Substitutions in a minibinder against a sugar ABC transporter

The surface this binder covers is made mostly of loops, with neighbouring strand and helix residues, and it mixes small nonpolar side chains with polar groups and exposed backbone. It belongs to a sugar ABC transporter from Alphaproteobacteria, and the sequence may represent just one domain.

Target sequence: MIYTVECAFTDAAREDEWNIHYSGEKLDNLLRLPGWLTSQRFRAMMPMAAPYFAMHTLRDQDVLGRQYTSVGGGVFGGWEGCITNWCRNLFAGIDEAPAVEIDSCLLVLEDHADARRLGGAAFGWMESCGLDRSVPRLGIAVADRATGETLAAAHPATLRVYEPIMARKVSPL

Starting binder, 66 residues in four helices: MTQAEKNAFLYRHLRRMTPEQSAEFFELQNKYYRERSDESFAAVRELLRRVGIRDVTREELDEYLN

Predicted complex (target, then binder):
């Protein structure tokens, strides 16, 4: 089961501090929750309303219960005034988030028709099953950076292209 | 607004901007989000006016940034 979090950060002076905190302590605490299996964060390689994309592997939706909230899940930890365009979705259909390497990128689409226009990129599809349900589904794929840059330039309104900003973390449990 | 609607709003306006104007737009929208003042809104509106965009309301910008 895949859990995604999307947002923008509005204070350039504090953005590095926020990214260090999020990719470090915040995700380390979440990964200690039973059933929180992997986490990786990404930044858009192109202009977006929500340039930050976090993708997590959860065993099931029960991980997002009271224990999640008690360790600062779903809250901004004092960053509230700097976070906008925030959106959370839960998806079924993909069991584990891919580990995206530093020289690769994550491709994201909302519609099957858009994948057909991309000339054969292999997208895995997952269906919205909880939280905001801002879209009915997402397609995800991994590509090398050069391919991702080319596709982003050709399809800027429909394709989201992200670079990893951390290595995928795996639960110590 | 949904994330897809926000991106559609964004790209409808970015296509009228140079790269330098796009960078200024992101700076000004972020300042408006943080301050929510008449002055910071006026700065966004002035940039939009310079690129021929006159139909963006404060309410629309607030929905886009929410």
């Amino acid at each position: 089961m895949i859990y995604t979090v999307e947002c923008a950060f509005t204070d350039a002076a504090r953005e590095d501090e926020w990214n260090i905190h999020y990719s470090g302590e915040k995700l380390d605490n979440l990964l200690r929750l039973p059933g929180w299996l992997t986490s990786q964060r990404f930044r858009a390689m192109m202009p977006m309303a929500a340039p930050y994309f976090a993708m997590h592997t959860l065993r099931d939706q029960d991980v997002l219960g009271r224990q999640y909230t008690s360790v600062g899940g779903g809250v901004f930890g004092g960053w509230e005034g700097c976070i906008t365009n925030w959106c959370r979705n839960l998806f079924a259909g993909i069991d584990e988030a891919p580990a995206v390497e530093i020289d690769s990128c994550l491709l994201v689409l909302e519609d099957h028709a858009d994948a057909r226009r991309l000339g054969g990129a292999a997208f895995g599809w997952m269906e919205s099953c909880g939280l905001d349900r801002s879209v009915p589904r997402l397609g995800i794929a991994v590509a090398d950076r050069a391919t991702g840059e080319t596709l982003a330039a050709a399809h800027p309104a429909t394709l989201r292209v992200y670079e990893p900003i951390m290595a995928r973390k795996v639960s110590p449990l | 607004m949904t994330q897809a609607e926000k991106n559609a709003f964004l790209y409808r306006h970015l296509r009228r901007m140079t790269p330098e104007q796009s960078a200024e737009f992101f700076e000004l929208q972020n300042k408006y989000y943080r301050e929510r003042s008449d002055e910071s809104f006026a700065a966004v509106r002035e940039l939009l006016r310079r690129v021929g965009i006159r139909d963006v309301t404060r309410e629309e910008l607030d929905e886009y940034l929410n």

All structures and binding effects described here are computed, not measured. Each candidate is built from the best design so far and compared with it. Residues belong to the binder unless labelled as the target's.

Candidate 1. A4K+R34Y alters A4 in helix 1, which rests against target E110, and R34 in helix 2, which grazes target T10, D11 and G81. The bottom line is much poorer predicted binding. No reliable bound arrangement emerges. Lysine might seem a good partner for target E110, but tyrosine also removes a positive charge near target D11, and the effects cannot be separated.

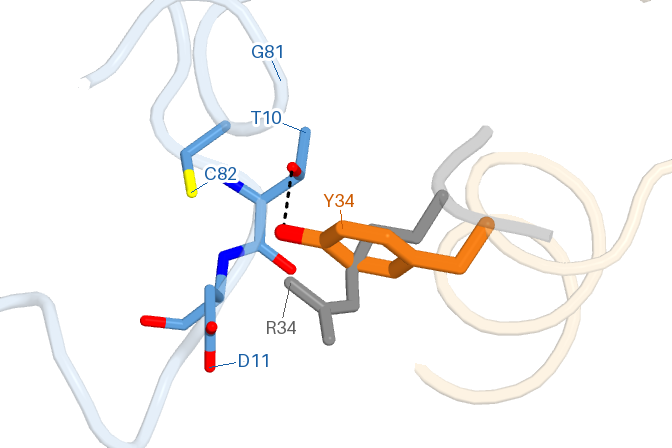
R34Y near target T10, D11 and G81, with the old side chain gray, the new one orange and target residues blue. Only one of the repeated predictions is pictured each time, with dashes for its possible hydrogen bonds; the text follows the consensus of the predictions, so the two can differ.

Candidate 2. Y33L replaces a helix 2 tyrosine that lies against target T10, I83 and T84 and hydrogen-bonds to the backbone of target I83. This binder is predicted to hold the target far more loosely, and it cannot be placed with confidence. Leucine is shorter and has neither ring nor hydroxyl, so it probably cannot span the same patch.

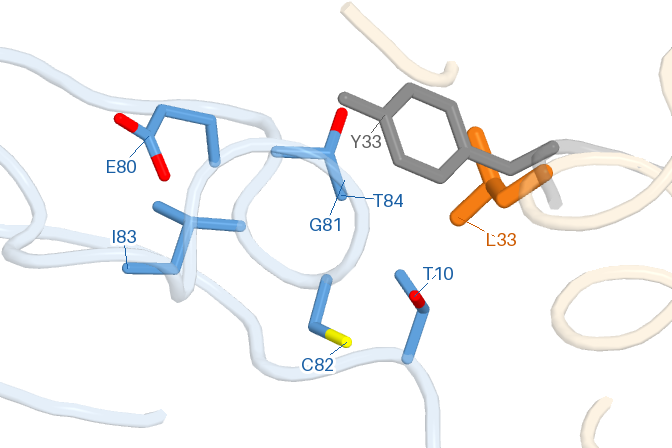
Y33L overlaid on the earlier pose, near target T10, I83 and T84.

Candidate 3. Y11H+Y33R changes that same tyrosine along with Y11 in helix 1, which touches target P47 and P156 and hydrogen-bonds to the backbone of target P47. Binding is predicted to be much looser than in the best design so far. The model finds no trustworthy complex. Tyrosine rings pack well against proline, so the smaller histidine may cost something, but the change at position 33 could be enough by itself.

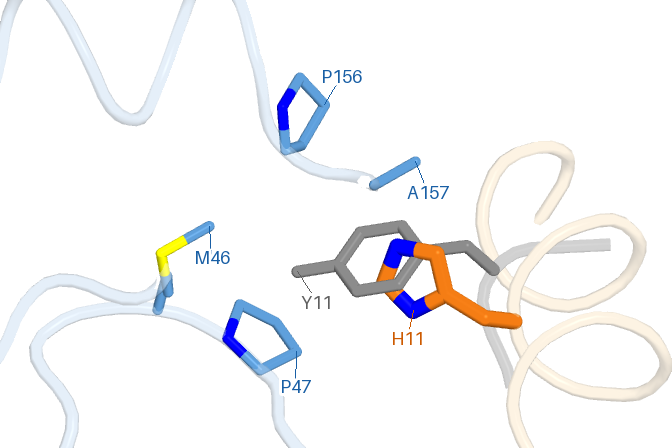
Y11H overlaid on the earlier pose, near target P47 and P156.

Candidate 4. L10I+Y64L involves L10 in helix 1, which contacts target P47 and M48, and Y64 in helix 4, which contacts target A49. Compared with the best design so far, it shows a large loss of predicted affinity. Its placement is uncertain. Isoleucine branches closer to the backbone than leucine and may fit this loop less well, though neither substitution is tested alone.

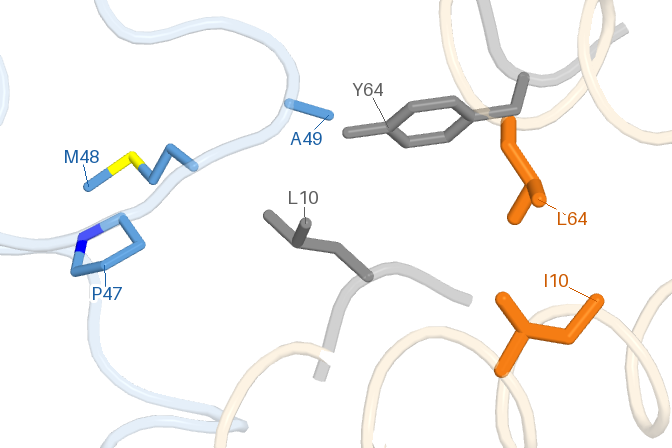
L10I and Y64L overlaid on the earlier pose, near target P47, M48 and A49.

Candidate 5. A4S+F41W changes the alanine beside target E110 and a helix 3 phenylalanine with no lasting target contact. As a result, predicted affinity is gained, and both substitutions are carried forward. S4 only brushes target E110, and W41 stays off the interface. Serine may suit an acidic neighbour, or tryptophan may steady the binder's fold, but the contacts do not settle it.

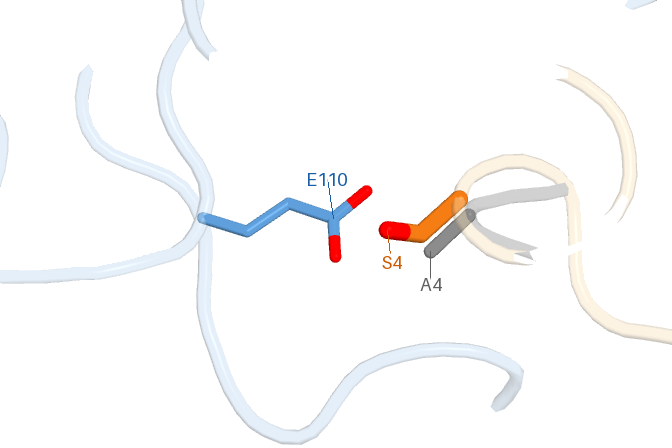
A4S beside target E110.

Candidate 6. Y33L+E63R combines a change to the tyrosine on target T10, I83 and T84 with one at E63, in helix 4 and clear of the target. The computed effect is strongly unfavorable, with no dependable pose. Y33L does this alone, so the result says little about E63R.

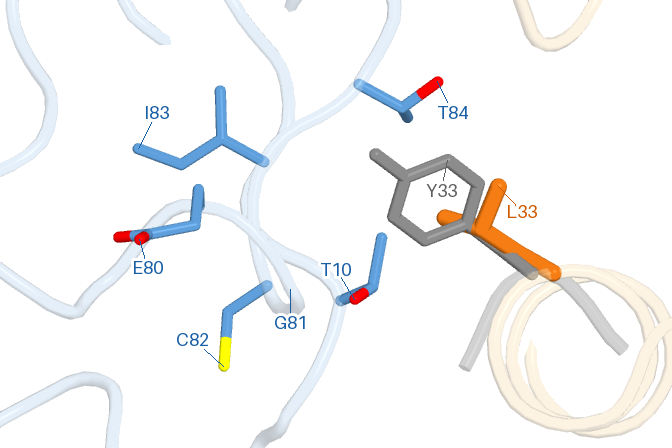
Y33L near target T10, I83 and T84.

Candidate 7. N30E replaces a helix 2 asparagine that sits against target T10. The upshot is far poorer predicted binding. The binder finds no convincing position. Glutamate is longer and brings negative charge toward target D11, and either could disturb a close fit.

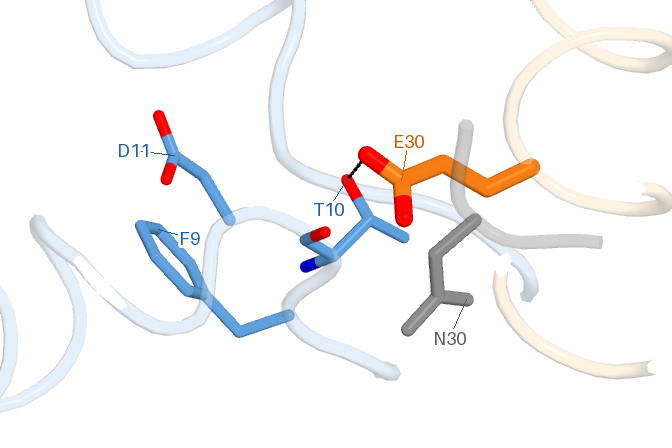
N30E near target F9, T10 and D11.

Candidate 8. R16Q+E63R alters residues in helices 1 and 4, neither in regular contact with the target. This binder is predicted to bind more tightly, and it becomes the best design so far, keeping both substitutions. The new side chains also stay off the target, but the terminal N66 gains backbone hydrogen bonding to target N85. Redistributing charge may help position the binder's tail, though neither substitution can be credited alone.

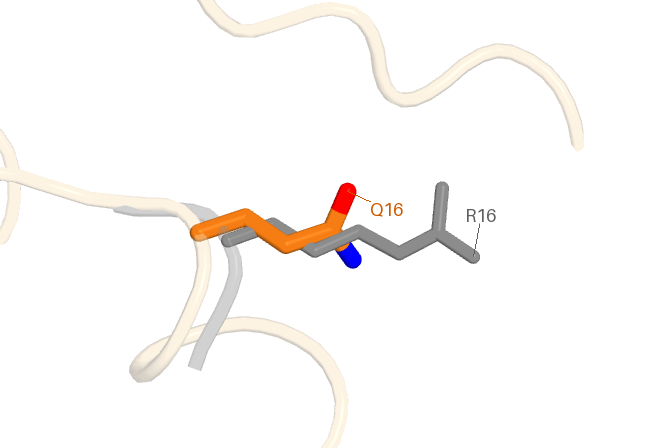
R16Q, with no target residue close enough to draw.

Candidate 9. F26L changes a helix 2 phenylalanine that presses on target P47. Predictions put it far looser than the best design so far. L26 no longer reaches the target consistently. Y11 loses its packing and hydrogen bond at target P47 while gaining contact with target P156, and N66 loses a hydrogen bond to target N85. The phenyl ring probably both covers the proline and helps hold neighbouring contacts in place.

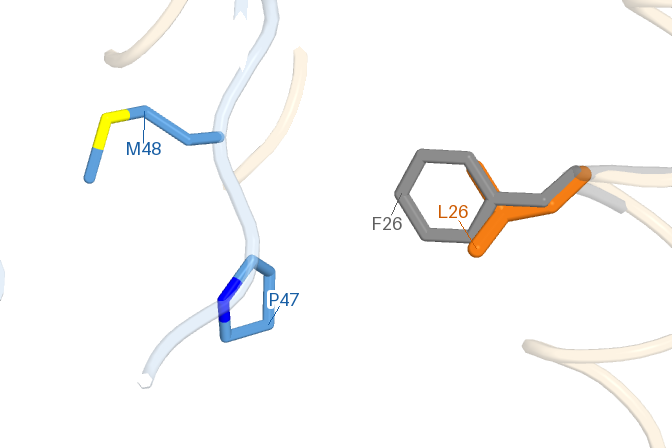
F26L near target P47 and M48.

Candidate 10. N30M puts methionine in place of the asparagine against target T10. Relative to the best design so far, modelled affinity falls sharply, and no credible complex forms. Since uncharged methionine fares as badly as glutamate, charge cannot be the whole explanation. Both are longer than asparagine and lack its amide, suggesting a need for a compact polar side chain.

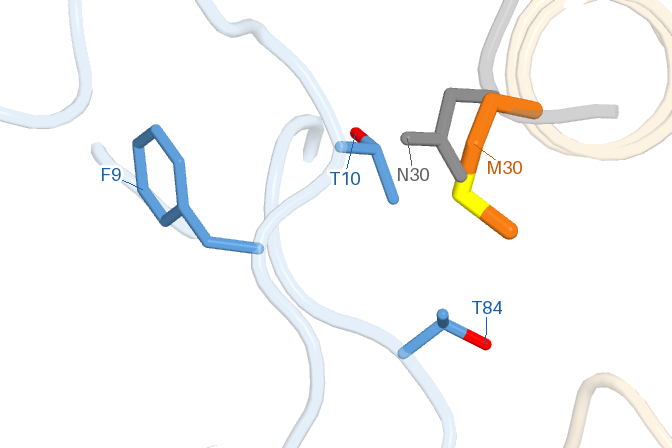
N30M near target F9, T10 and T84.

Candidate 11. Y64N replaces the helix 4 tyrosine resting on target A49. Predicted affinity is essentially neither gained nor lost, and the substitution is not kept. Residue 64 now makes a backbone hydrogen bond to target N85, and T2, Q3 and S4 form hydrogen bonds to target E110. Meanwhile Y33 lets go of target I83, and N66 loses its backbone-to-backbone bond with target N85. These shifts seem to cancel, so a ring at position 64 appears dispensable.

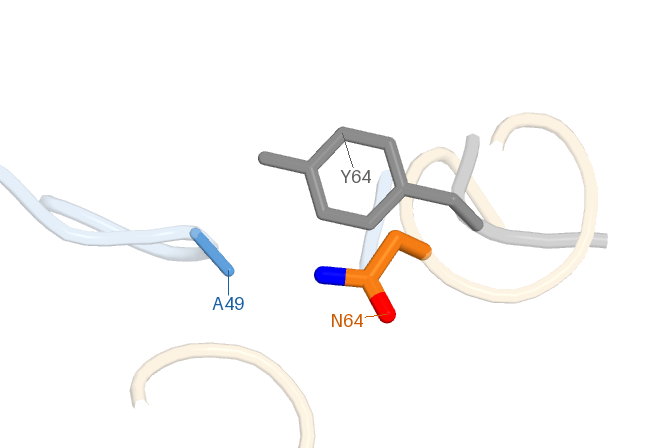
Y64N beside target A49.

Candidate 12. R34E reverses the charge of an arginine that now contacts target T10 and D11 and hydrogen-bonds to the backbone of target T10. The predicted effect is highly unfavorable. The binder adopts a different pose, with E34 making no persistent contact. Glutamate cannot donate that hydrogen bond and is probably repelled by target D11. The tyrosine in candidate 1 also lacks arginine's positive charge.

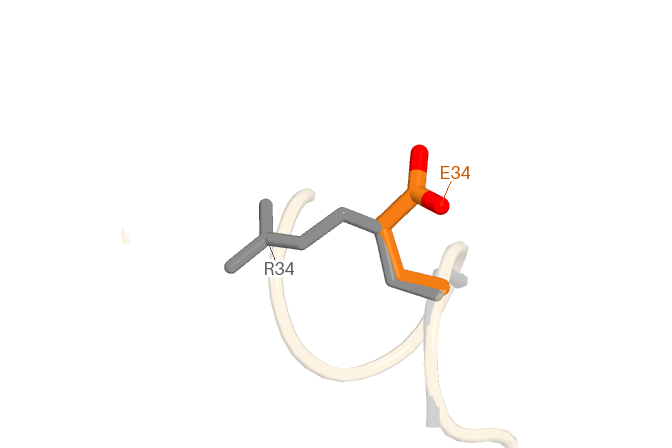
R34E with the old binder overlaid on the new pose and no target residue close enough to draw.

Candidate 13. S4E+L65V changes S4, which by now hydrogen-bonds to target E110, and L65 in helix 4, which makes a backbone hydrogen bond to target T84. The net result is much weaker predicted binding, without a well-defined pose. Glutamate may repel target E110, and valine, which is less suited to helices, may displace the binder's backbone. Either could be responsible.

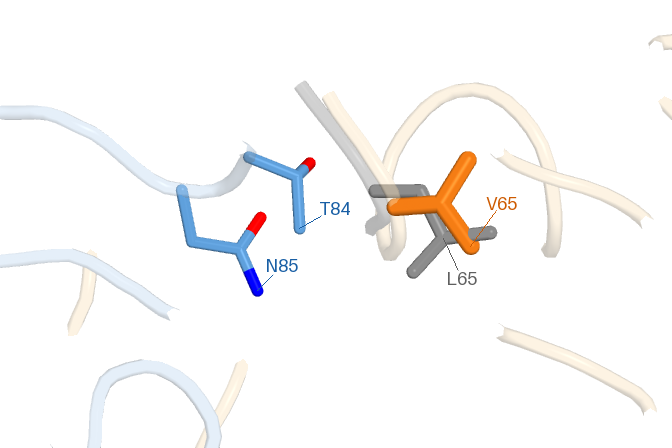
L65V overlaid on the earlier pose, near target T84 and N85.

Candidate 14. L14Q+Y64F alters L14 in helix 1, which leans on target P47, and the tyrosine on target A49. The binder is expected to attach far more loosely, and its position is unresolved. Position 64 tolerates the larger change to asparagine, so a polar glutamine against the proline is the likelier cause, although the loss of tyrosine's hydroxyl cannot be excluded.

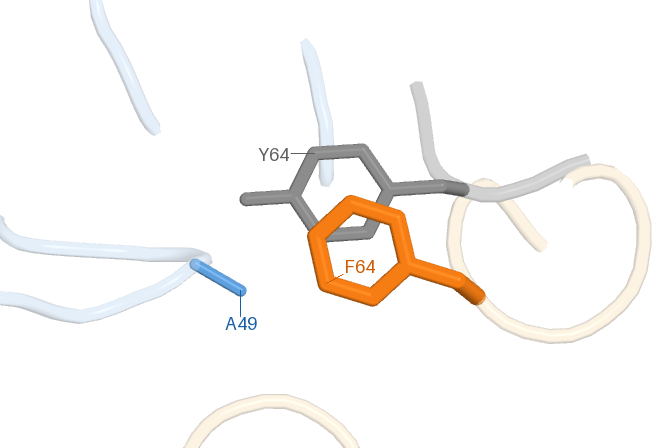
Y64F beside target A49.

Candidate 15. N7V+Y33L changes N7 in helix 1, which hydrogen-bonds to the backbone of target A49, and the tyrosine on target T10, I83 and T84. It is modelled as much looser than the best design so far, with no reliable placement. Valine's side chain cannot hydrogen-bond, but Y33L is already damaging alone, so the cost of N7V is unknown.

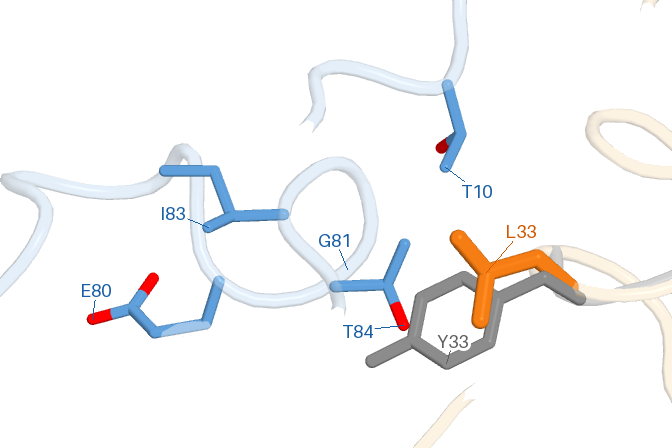
Y33L overlaid on the earlier pose, near target T10, I83 and T84.

Candidate 16. L14Y+N66T replaces the leucine on target P47 and the terminal asparagine whose backbone bonds to target N85. Against the best design so far, it shows a large drop in computed affinity. Y14 still touches target P47, T66 makes backbone hydrogen bonds to target T84 and N85, and Y11 gains contact with target P156. However, F26 loses target P47. The bulky tyrosine may crowd it out, though N66T could also contribute.

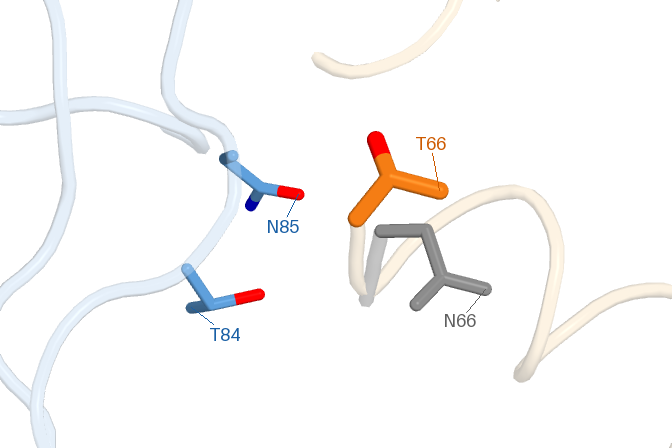
N66T near target T84 and N85.

Candidate 17. H13L changes a helix 1 histidine that has no sustained target contact. With it, predicted affinity rises, and the substitution is kept. L13 also stays off the target, while Y11 gains contact with target P156. That contact appears in candidates 9 and 16 too, so it does not explain the gain by itself. Leucine favors helices and may stabilize the one carrying L10, Y11 and L14.

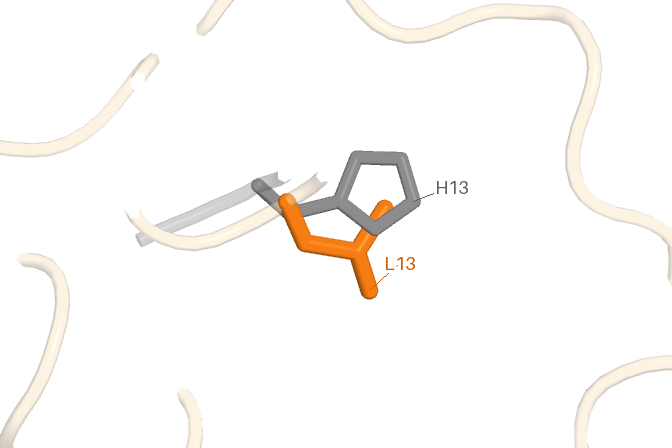
H13L, with no target residue close enough to draw.

The best design overall is candidate 17, carrying A4S+H13L+R16Q+F41W+E63R. It is predicted to bind far better than the starting binder, with a confidently modelled interface.

Final sequence: MTQSEKNAFLYRLLRQMTPEQSAEFFELQNKYYRERSDESWAAVRELLRRVGIRDVTREELDRYLN

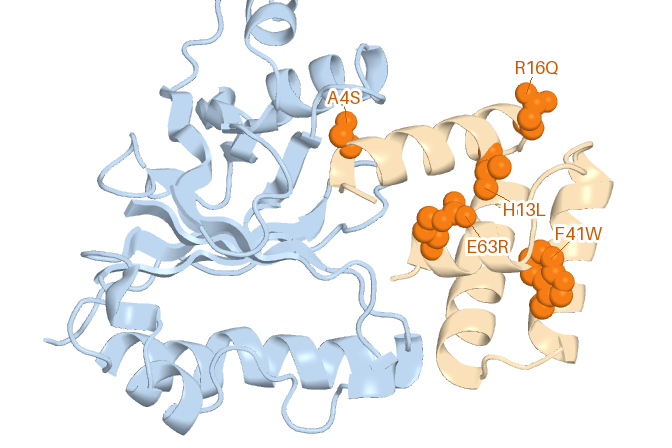
The whole final complex, with the target pale blue, the binder pale orange and side chains that differ from the start as orange spheres.

The predictions favor nonpolar cover for target P47 and M48: aromatic rings at binder positions 11 and 26, and leucines at 10 and 14. The evidence is firmest for F26, since the others change only in pairs. Around target T10, D11, I83 and T84, they favor tyrosine at 33, a compact asparagine at 30 and a positively charged arginine at 34. Polar Q3 and K6 hydrogen-bond to target N85, N7 to target A49, and the backbone of L65 to target T84, though their individual worth is not established. Position 64 accepts tyrosine or asparagine.

The predictions argue against swapping the rings at 26 or 33 for leucine, lengthening residue 30, or placing acidic side chains near target D11 and possibly target E110. The predicted gains come from keeping the central contacts while changing residues at the rim of the interface or away from it.